Mutating a minibinder against a Rieske domain protein

The target is a Rieske domain-containing protein from Actinomycetota, or possibly one domain of it. Its site is built mostly from loops and strands, with leucines and prolines lying among charged side chains.

Target sequence: MSGVVVGRVDEIPVGEGRTFTVDGEQVAVYRMRDGSLRALGAVCPHLGGPLADGLTDDDAVVCPLHGRTYDLATGAELTGSGPGVCTHPVGAEPDGSIHISACRARTKP

Starting binder, 69 residues: QRTLREVLKRLVIEGISFEEALEEYDRVSRELIKRRGLKNVVNVRRKAERFLRRLVEKFGDYYKEILSQ

Modelled complex:
């Protein structure tokens, strides 16, 4: 349950993502329309595209460099057979602070 | 059909205007949304503009190298 406080929910417009650094790792946090947060590794494994800047719907984010698409819940790559991204436990504190925990194991579904 | 990467190469490598790149990126983004069946995508043009400004202002030389491949 421990995590690192990285910023505030109101830094992220609804339907968008922003990048935060956690222990030297860049993590993209997305503020969903239903009020929930999702967190993925921010660097697209294909060519390093910044996933926080990508188009999102309720379920997926599109890498803005090459259009690879990742599942926001699982980190799985949806466009082909490429590697996915790590997911991170994320939540908001009562005061509006965001906490992010270490990445879930990438190789375990 | 034109890809997101091709638009970025035109902006970063070939030097088309920011406004021209934004129009094209927005158009390609909307085609991609339709083709892949994405739903409830919001702020398409605003996100495109934000990304392109960051690309030019913060990551230009890095992405020049990547996009040249």
């Amino acid at each position: 349950m421990s995590g690192v406080v990285v910023g505030r929910v109101d830094e992220i417009p609804v339907g968008e993502g922003r990048t935060f650094t956690v222990d030297g790792e860049q993590v993209a946090v997305y503020r969903m329309r239903d009020g929930s947060l999702r967190a993925l590794g921010a660097v697209c494994p294909h060519l390093g595209g910044p996933l926080a800047d990508g188009l999102t719907d309720d379920d997926a984010v599109v890498c803005p460099l090459h259009g690879r698409t990742y599942d926001l819940a699982t980190g799985a790559e949806l466009t082909g057979s490429g590697p996915g991204v790590c997911t991170h436990p994320v939540g908001a504190e009562p005061d509006g602070s965001i906490h992010i925990s270490a990445c879930r194991a990438r190789t375990k579904p | 059909q034109r890809t997101l990467r091709e638009v970025l190469k035109r902006l970063v490598i070939e030097g088309i205007s920011f406004e021209e790149a934004l129009e094209e990126y927005d158009r390609v983004s909307r085609e991609l949304i339709k083709r892949r069946g994405l739903k409830n995508v919001v702020n398409v043009r605003r996100k495109a503009e934000r990304f392109l400004r960051r690309l030019v202002e913060k990551f230009g030389d890095y992405y020049k190298e990547i996009l040249s491949q």

All structures and binding effects described here are computed rather than measured. Each trial mutates the parent, meaning the best binder so far, and is judged against it.

1. Q: Binder loop residue Asn43 hydrogen-bonds to target Glu16. What does Asn43Asp do? A: It is predicted to impair binding and is dropped. Asp43 has no stable contact, probably because an acid cannot donate the amide's hydrogen bond and repels Glu16. Farther away, binder Arg5 loses its hydrogen bonds to target Leu65 and His66.

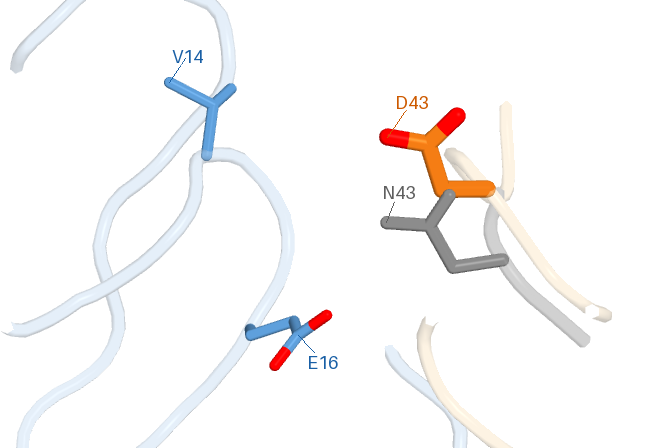
Asn43Asp near target Val14 and Glu16, with the old side chain gray, the new one orange and target residues blue. Only one of the repeated predictions is pictured each time, with dashes for its possible hydrogen bonds; the text counts only contacts that most of the models share.

2. Q: In the same binder loop, Val42 rests against target Gly15. How does Val42Gln fare? A: Predicted binding is about the same, so the parent stays. Gln42 lies against target Arg33 instead, apparently trading one contact for another of similar worth.

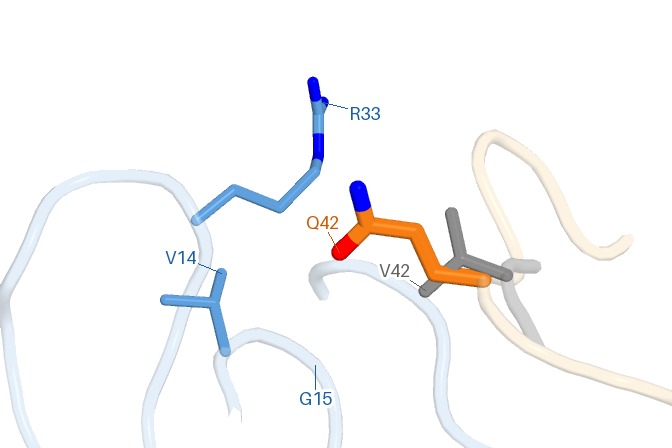
Val42Gln with target Val14, Gly15 and Arg33.

3. Q: Ser29, in binder helix 2, grazes target Leu55. Arg50, in helix 3, forms a salt bridge with target Asp53 while lying against the like-charged target Arg18. What follows from Ser29Trp with Arg50Glu? A: The pair is inferior by the score and is discarded. Trp29 reaches target Gly54, Leu55 and Pro64, but Glu50 loses the salt bridge and sits near target Glu16. Repulsion may outweigh the added packing, though neither mutation is tested alone.

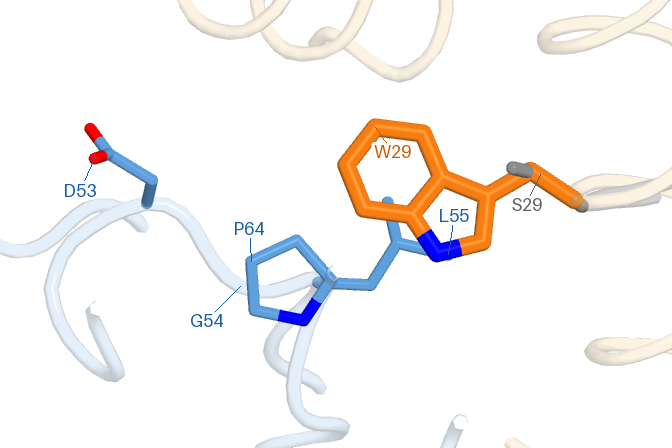
Ser29Trp with target Asp53, Gly54, Leu55 and Pro64.

4. Q: Phe51, in binder helix 3, covers target Pro50, Asp53 and Pro64. What happens with Phe51Leu? A: The result is a poorer predicted binder, and Phe51 stays. Leucine still meets Asp53 and Pro64 but misses Pro50, suggesting that the broad ring is better at spanning the two prolines.

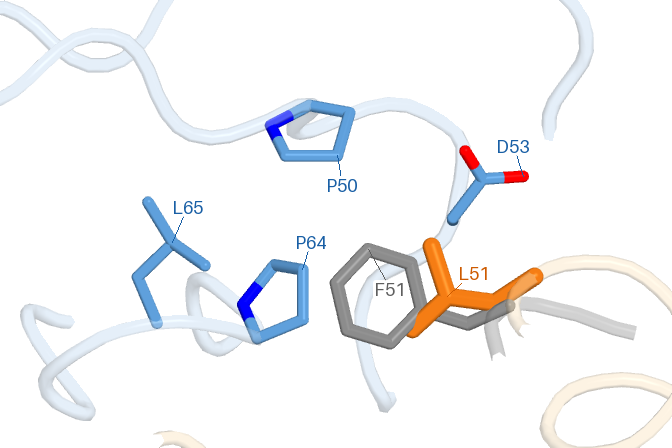
Phe51Leu with target Pro50, Asp53, Pro64 and Leu65.

5. Q: Arg5, in binder helix 1, touches and hydrogen-bonds to target His66, and its backbone bonds to that of target Leu65. What does Arg5Trp bring? A: It is predicted to improve binding and becomes the parent. Trp5 keeps the backbone bond and lies against both Leu65 and His66. Covering this surface with a large ring seems to more than repay the lost hydrogen bond to His66.

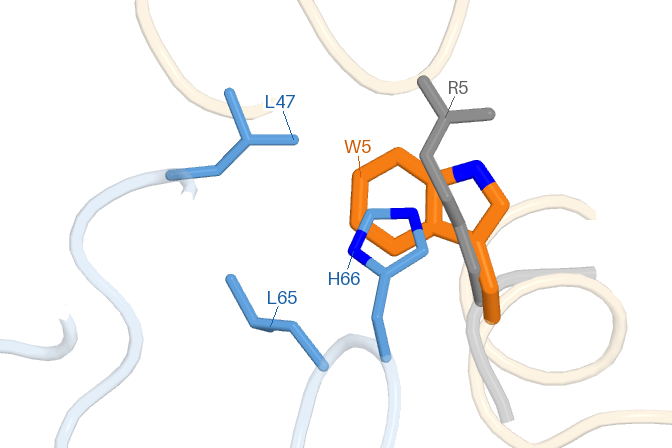
Arg5Trp with target Leu47, Leu65 and His66.

6. Q: Binder Val42 touches target Gly15, while Gly60 in helix 3 has no lasting target contact. How do Val42Leu and Gly60Phe fare together? A: They are predicted to boost binding, and both are carried forward. Leu42 spans target Val14, Gly15 and Arg33, and binder Trp5 now reaches target Leu47, while Phe60 finds no steady partner. The wider packing of Leu42 is a plausible cause, but the two mutations cannot be separated.

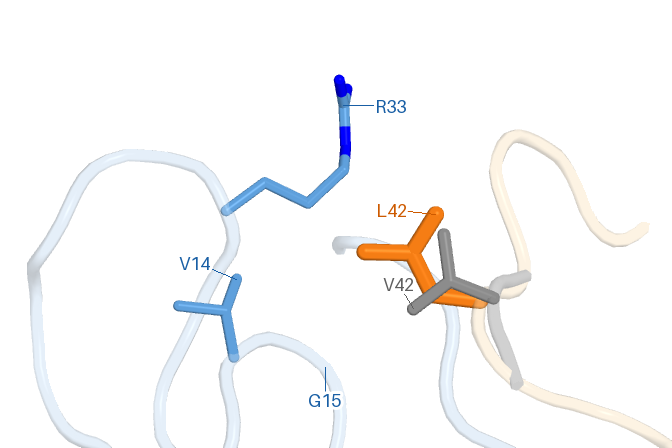
Val42Leu with target Val14, Gly15 and Arg33.

7. Q: Lys47, in binder helix 3, touches target Glu16 and hydrogen-bonds to the backbones of target Gly15 and Gly54. Binder Arg50 pairs with target Asp53. What comes of Lys47Glu with Arg50Tyr? A: The combination is predicted to diminish binding and is set aside. Glu47 forms a salt bridge with target Arg18, which Tyr50 also touches, but the backbone bonds and the Asp53 bridge disappear. Glu47 also lies near Glu16 and Asp53, so repulsion probably adds to the cost.

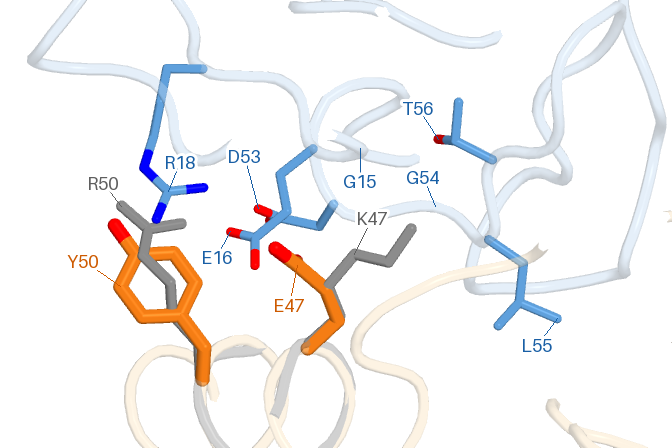
Lys47Glu and Arg50Tyr with target Gly15, Glu16, Arg18, Asp53 and Gly54.

8. Q: Arg46, in binder helix 3, leans on target Pro13 and forms a salt bridge with target Glu16. What is the effect of Arg46Ala? A: Predicted binding hardly moves, and the parent is retained. Ala46 keeps neither contact. Perhaps the bridge gains little over leaving both charges in water.

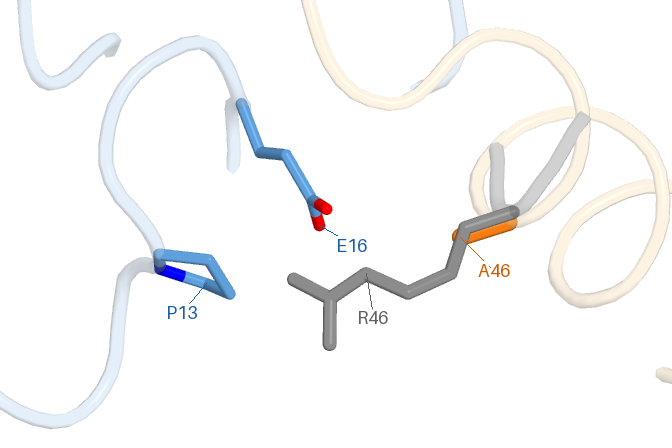
Arg46Ala with target Pro13 and Glu16.

9. Q: Binder Phe51 lies across target Pro50, Asp53 and Pro64. What does Phe51Asn do? A: It gives a far poorer predicted binder and is rejected. Asn51 hydrogen-bonds to the Asp53 backbone but leaves both prolines, and binder Tyr25 loses its bond to the Pro64 backbone. Together with the leucine result, this suggests that the penalty grows as nonpolar coverage shrinks.

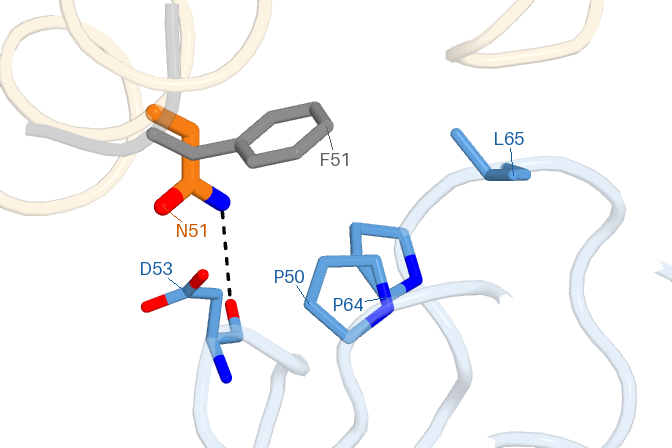
Phe51Asn with target Pro50, Asp53, Pro64 and Leu65.

10. Q: Leu4, in binder helix 1, sits against target Pro64. How does Leu4Ile compare? A: It is inferior by the score, so Leu4 remains. Ile4 touches target Leu65 instead of Pro64. The side chains are isomers, so the position of the branch is the likely cause.

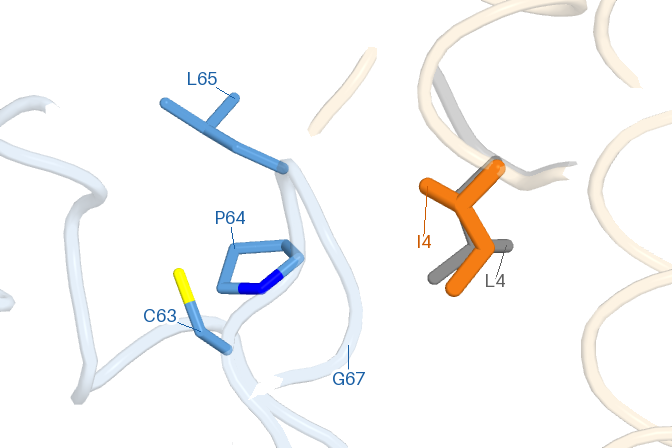
Leu4Ile with target Cys63, Pro64, Leu65 and Gly67.

11. Q: Arg36, in binder helix 2, hydrogen-bonds to target Thr69 and the backbone of target Gly67. What happens with Arg36Gln? A: The two designs are about level in predicted binding, and the parent stands. Gln36 keeps only the Thr69 bond, which implies that the charge and the Gly67 bond add little.

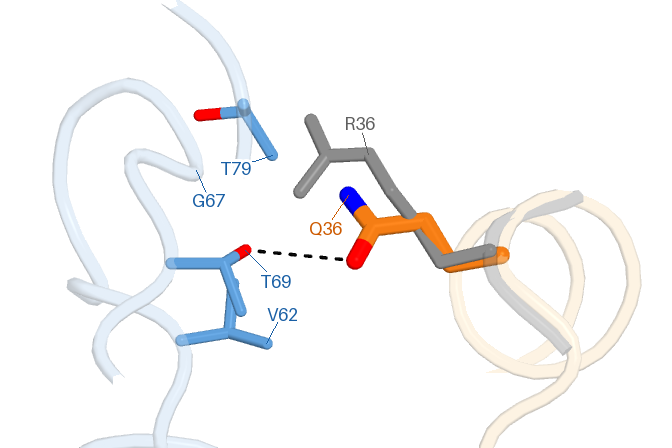
Arg36Gln with target Val62, Gly67, Thr69 and Thr79.

12. Q: Binder loop residue Val41 nestles against target Leu55, Thr56 and Asp57, while binder Lys47 bonds to the target backbone at Gly15 and Gly54. What do Val41Lys and Lys47Leu do together? A: They are predicted to impair binding, and neither is kept. Lys41 has no stable contact, and Leu47 touches target Glu16 and Leu55 but cannot make lysine's hydrogen bonds. Either loss, or both, could be responsible.

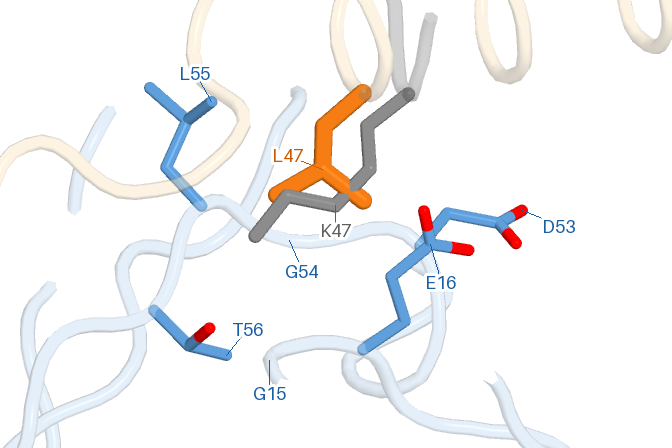
Lys47Leu with target Gly15, Glu16, Gly54 and Leu55.

13. Q: Binder Leu4 touches target Pro64, and Asn40 in the binder loop touches target Arg33. What results from Leu4Phe with Asn40Tyr? A: This pair is predicted to diminish binding greatly and is dropped. The variant cannot be placed reliably on the target, so contacts offer no explanation. Crowding by either larger ring is only a guess.

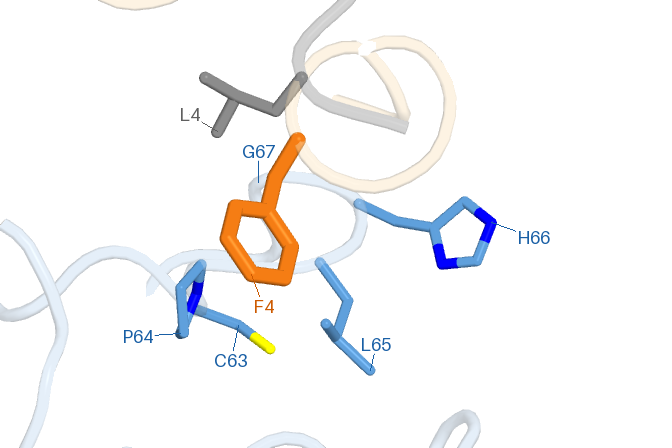
Leu4Phe, with the variant laid onto the parent's pose, near target Cys63, Pro64, Leu65, His66 and Gly67.

14. Q: Tyr62, in binder helix 3, only brushes target Leu47. How does Tyr62Met fare? A: Predicted binding is essentially unchanged, so Tyr62 stays. Met62 makes no lasting contact, as fits a position at the edge of the interface.

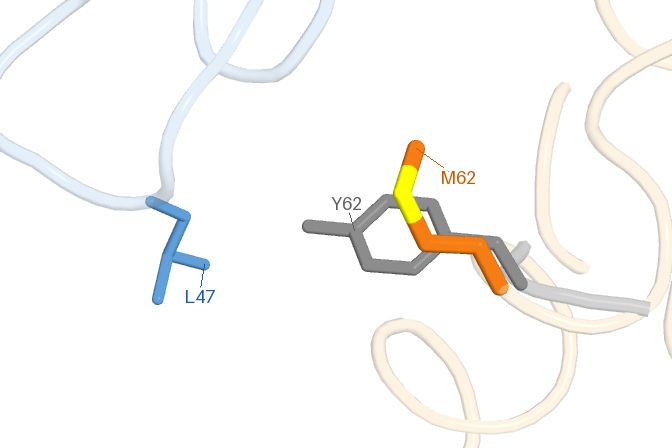
Tyr62Met with target Leu47.

15. Q: Leu8, in binder helix 1, meets target Leu65, while binder Arg50 touches target Arg18 and pairs with target Asp53. What follows from Leu8Tyr with Arg50Trp? A: The variant is far inferior by the score and is discarded. Tyr8 touches target Pro64 and Leu65 and bonds to the Pro64 backbone. Trp50 still touches Arg18, but has a hydrogen bond to Asp53 in place of the salt bridge. Binder Trp5 loses target Leu47, and binder Lys47 its bond to target Gly15. The added bulk may disturb the fit, though the blame cannot be assigned to one mutation.

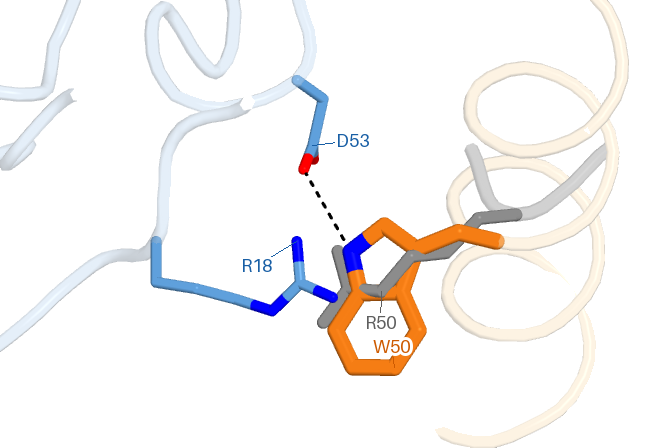
Arg50Trp with target Arg18 and Asp53.

16. Q: Binder Val41 contacts target Leu55, Thr56 and Asp57. What does Val41His do? A: It is predicted to impair binding, and valine is kept. His41 merely skims Thr56, and new hydrogen bonds from binder Asn40 and Lys47 to the target do not compensate. As with lysine, a larger, more polar side chain seems unable to settle where valine does.

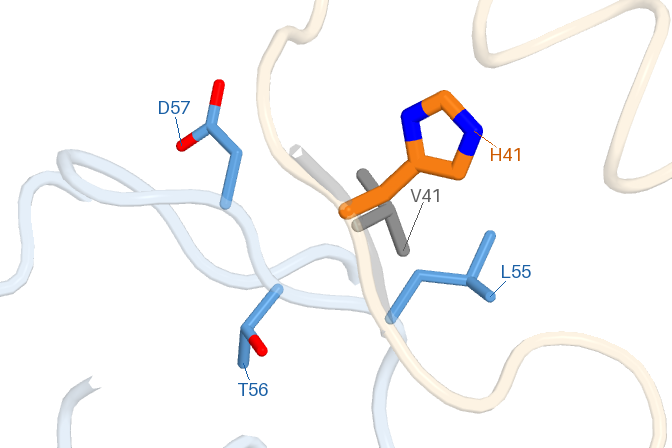
Val41His with target Leu55, Thr56 and Asp57.

The best design carries Arg5Trp, Val42Leu and Gly60Phe. It is a far better predicted binder than the start, and its interface is modelled with confidence.

Final sequence: QRTLWEVLKRLVIEGISFEEALEEYDRVSRELIKRRGLKNVLNVRRKAERFLRRLVEKFFDYYKEILSQ

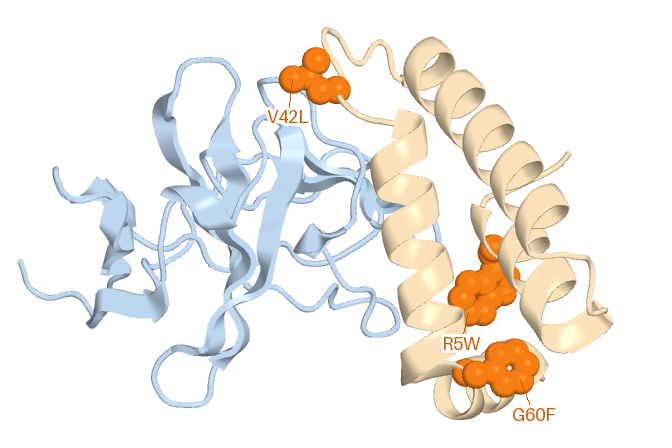
The final complex, with the target pale blue, the binder pale orange and the side chains that differ from the start as orange spheres.

The predictions favor well-fitted nonpolar side chains around target Pro50, Pro64, Leu65 and His66: tryptophan at binder position 5, phenylalanine at 51 and leucine at 4. In the binder loop they favor compact valine at 41, against target Leu55. Leucine at 42 also appears suitable, though its gain is seen only alongside Phe60.

On the less direct evidence of paired mutations, they favor keeping binder Leu8 against target Leu65, Lys47 bonded to the target backbone and Arg50 paired with target Asp53. Binder position 43 does better with a neutral amide than an acid, while 36, 46 and 62 tolerate the substitutions tried. The predictions argue against acids facing target Glu16 and Asp53, smaller or polar residues at binder position 51, larger polar ones at 41, and paired bulky aromatics at 4 and 40 or at 8 and 50.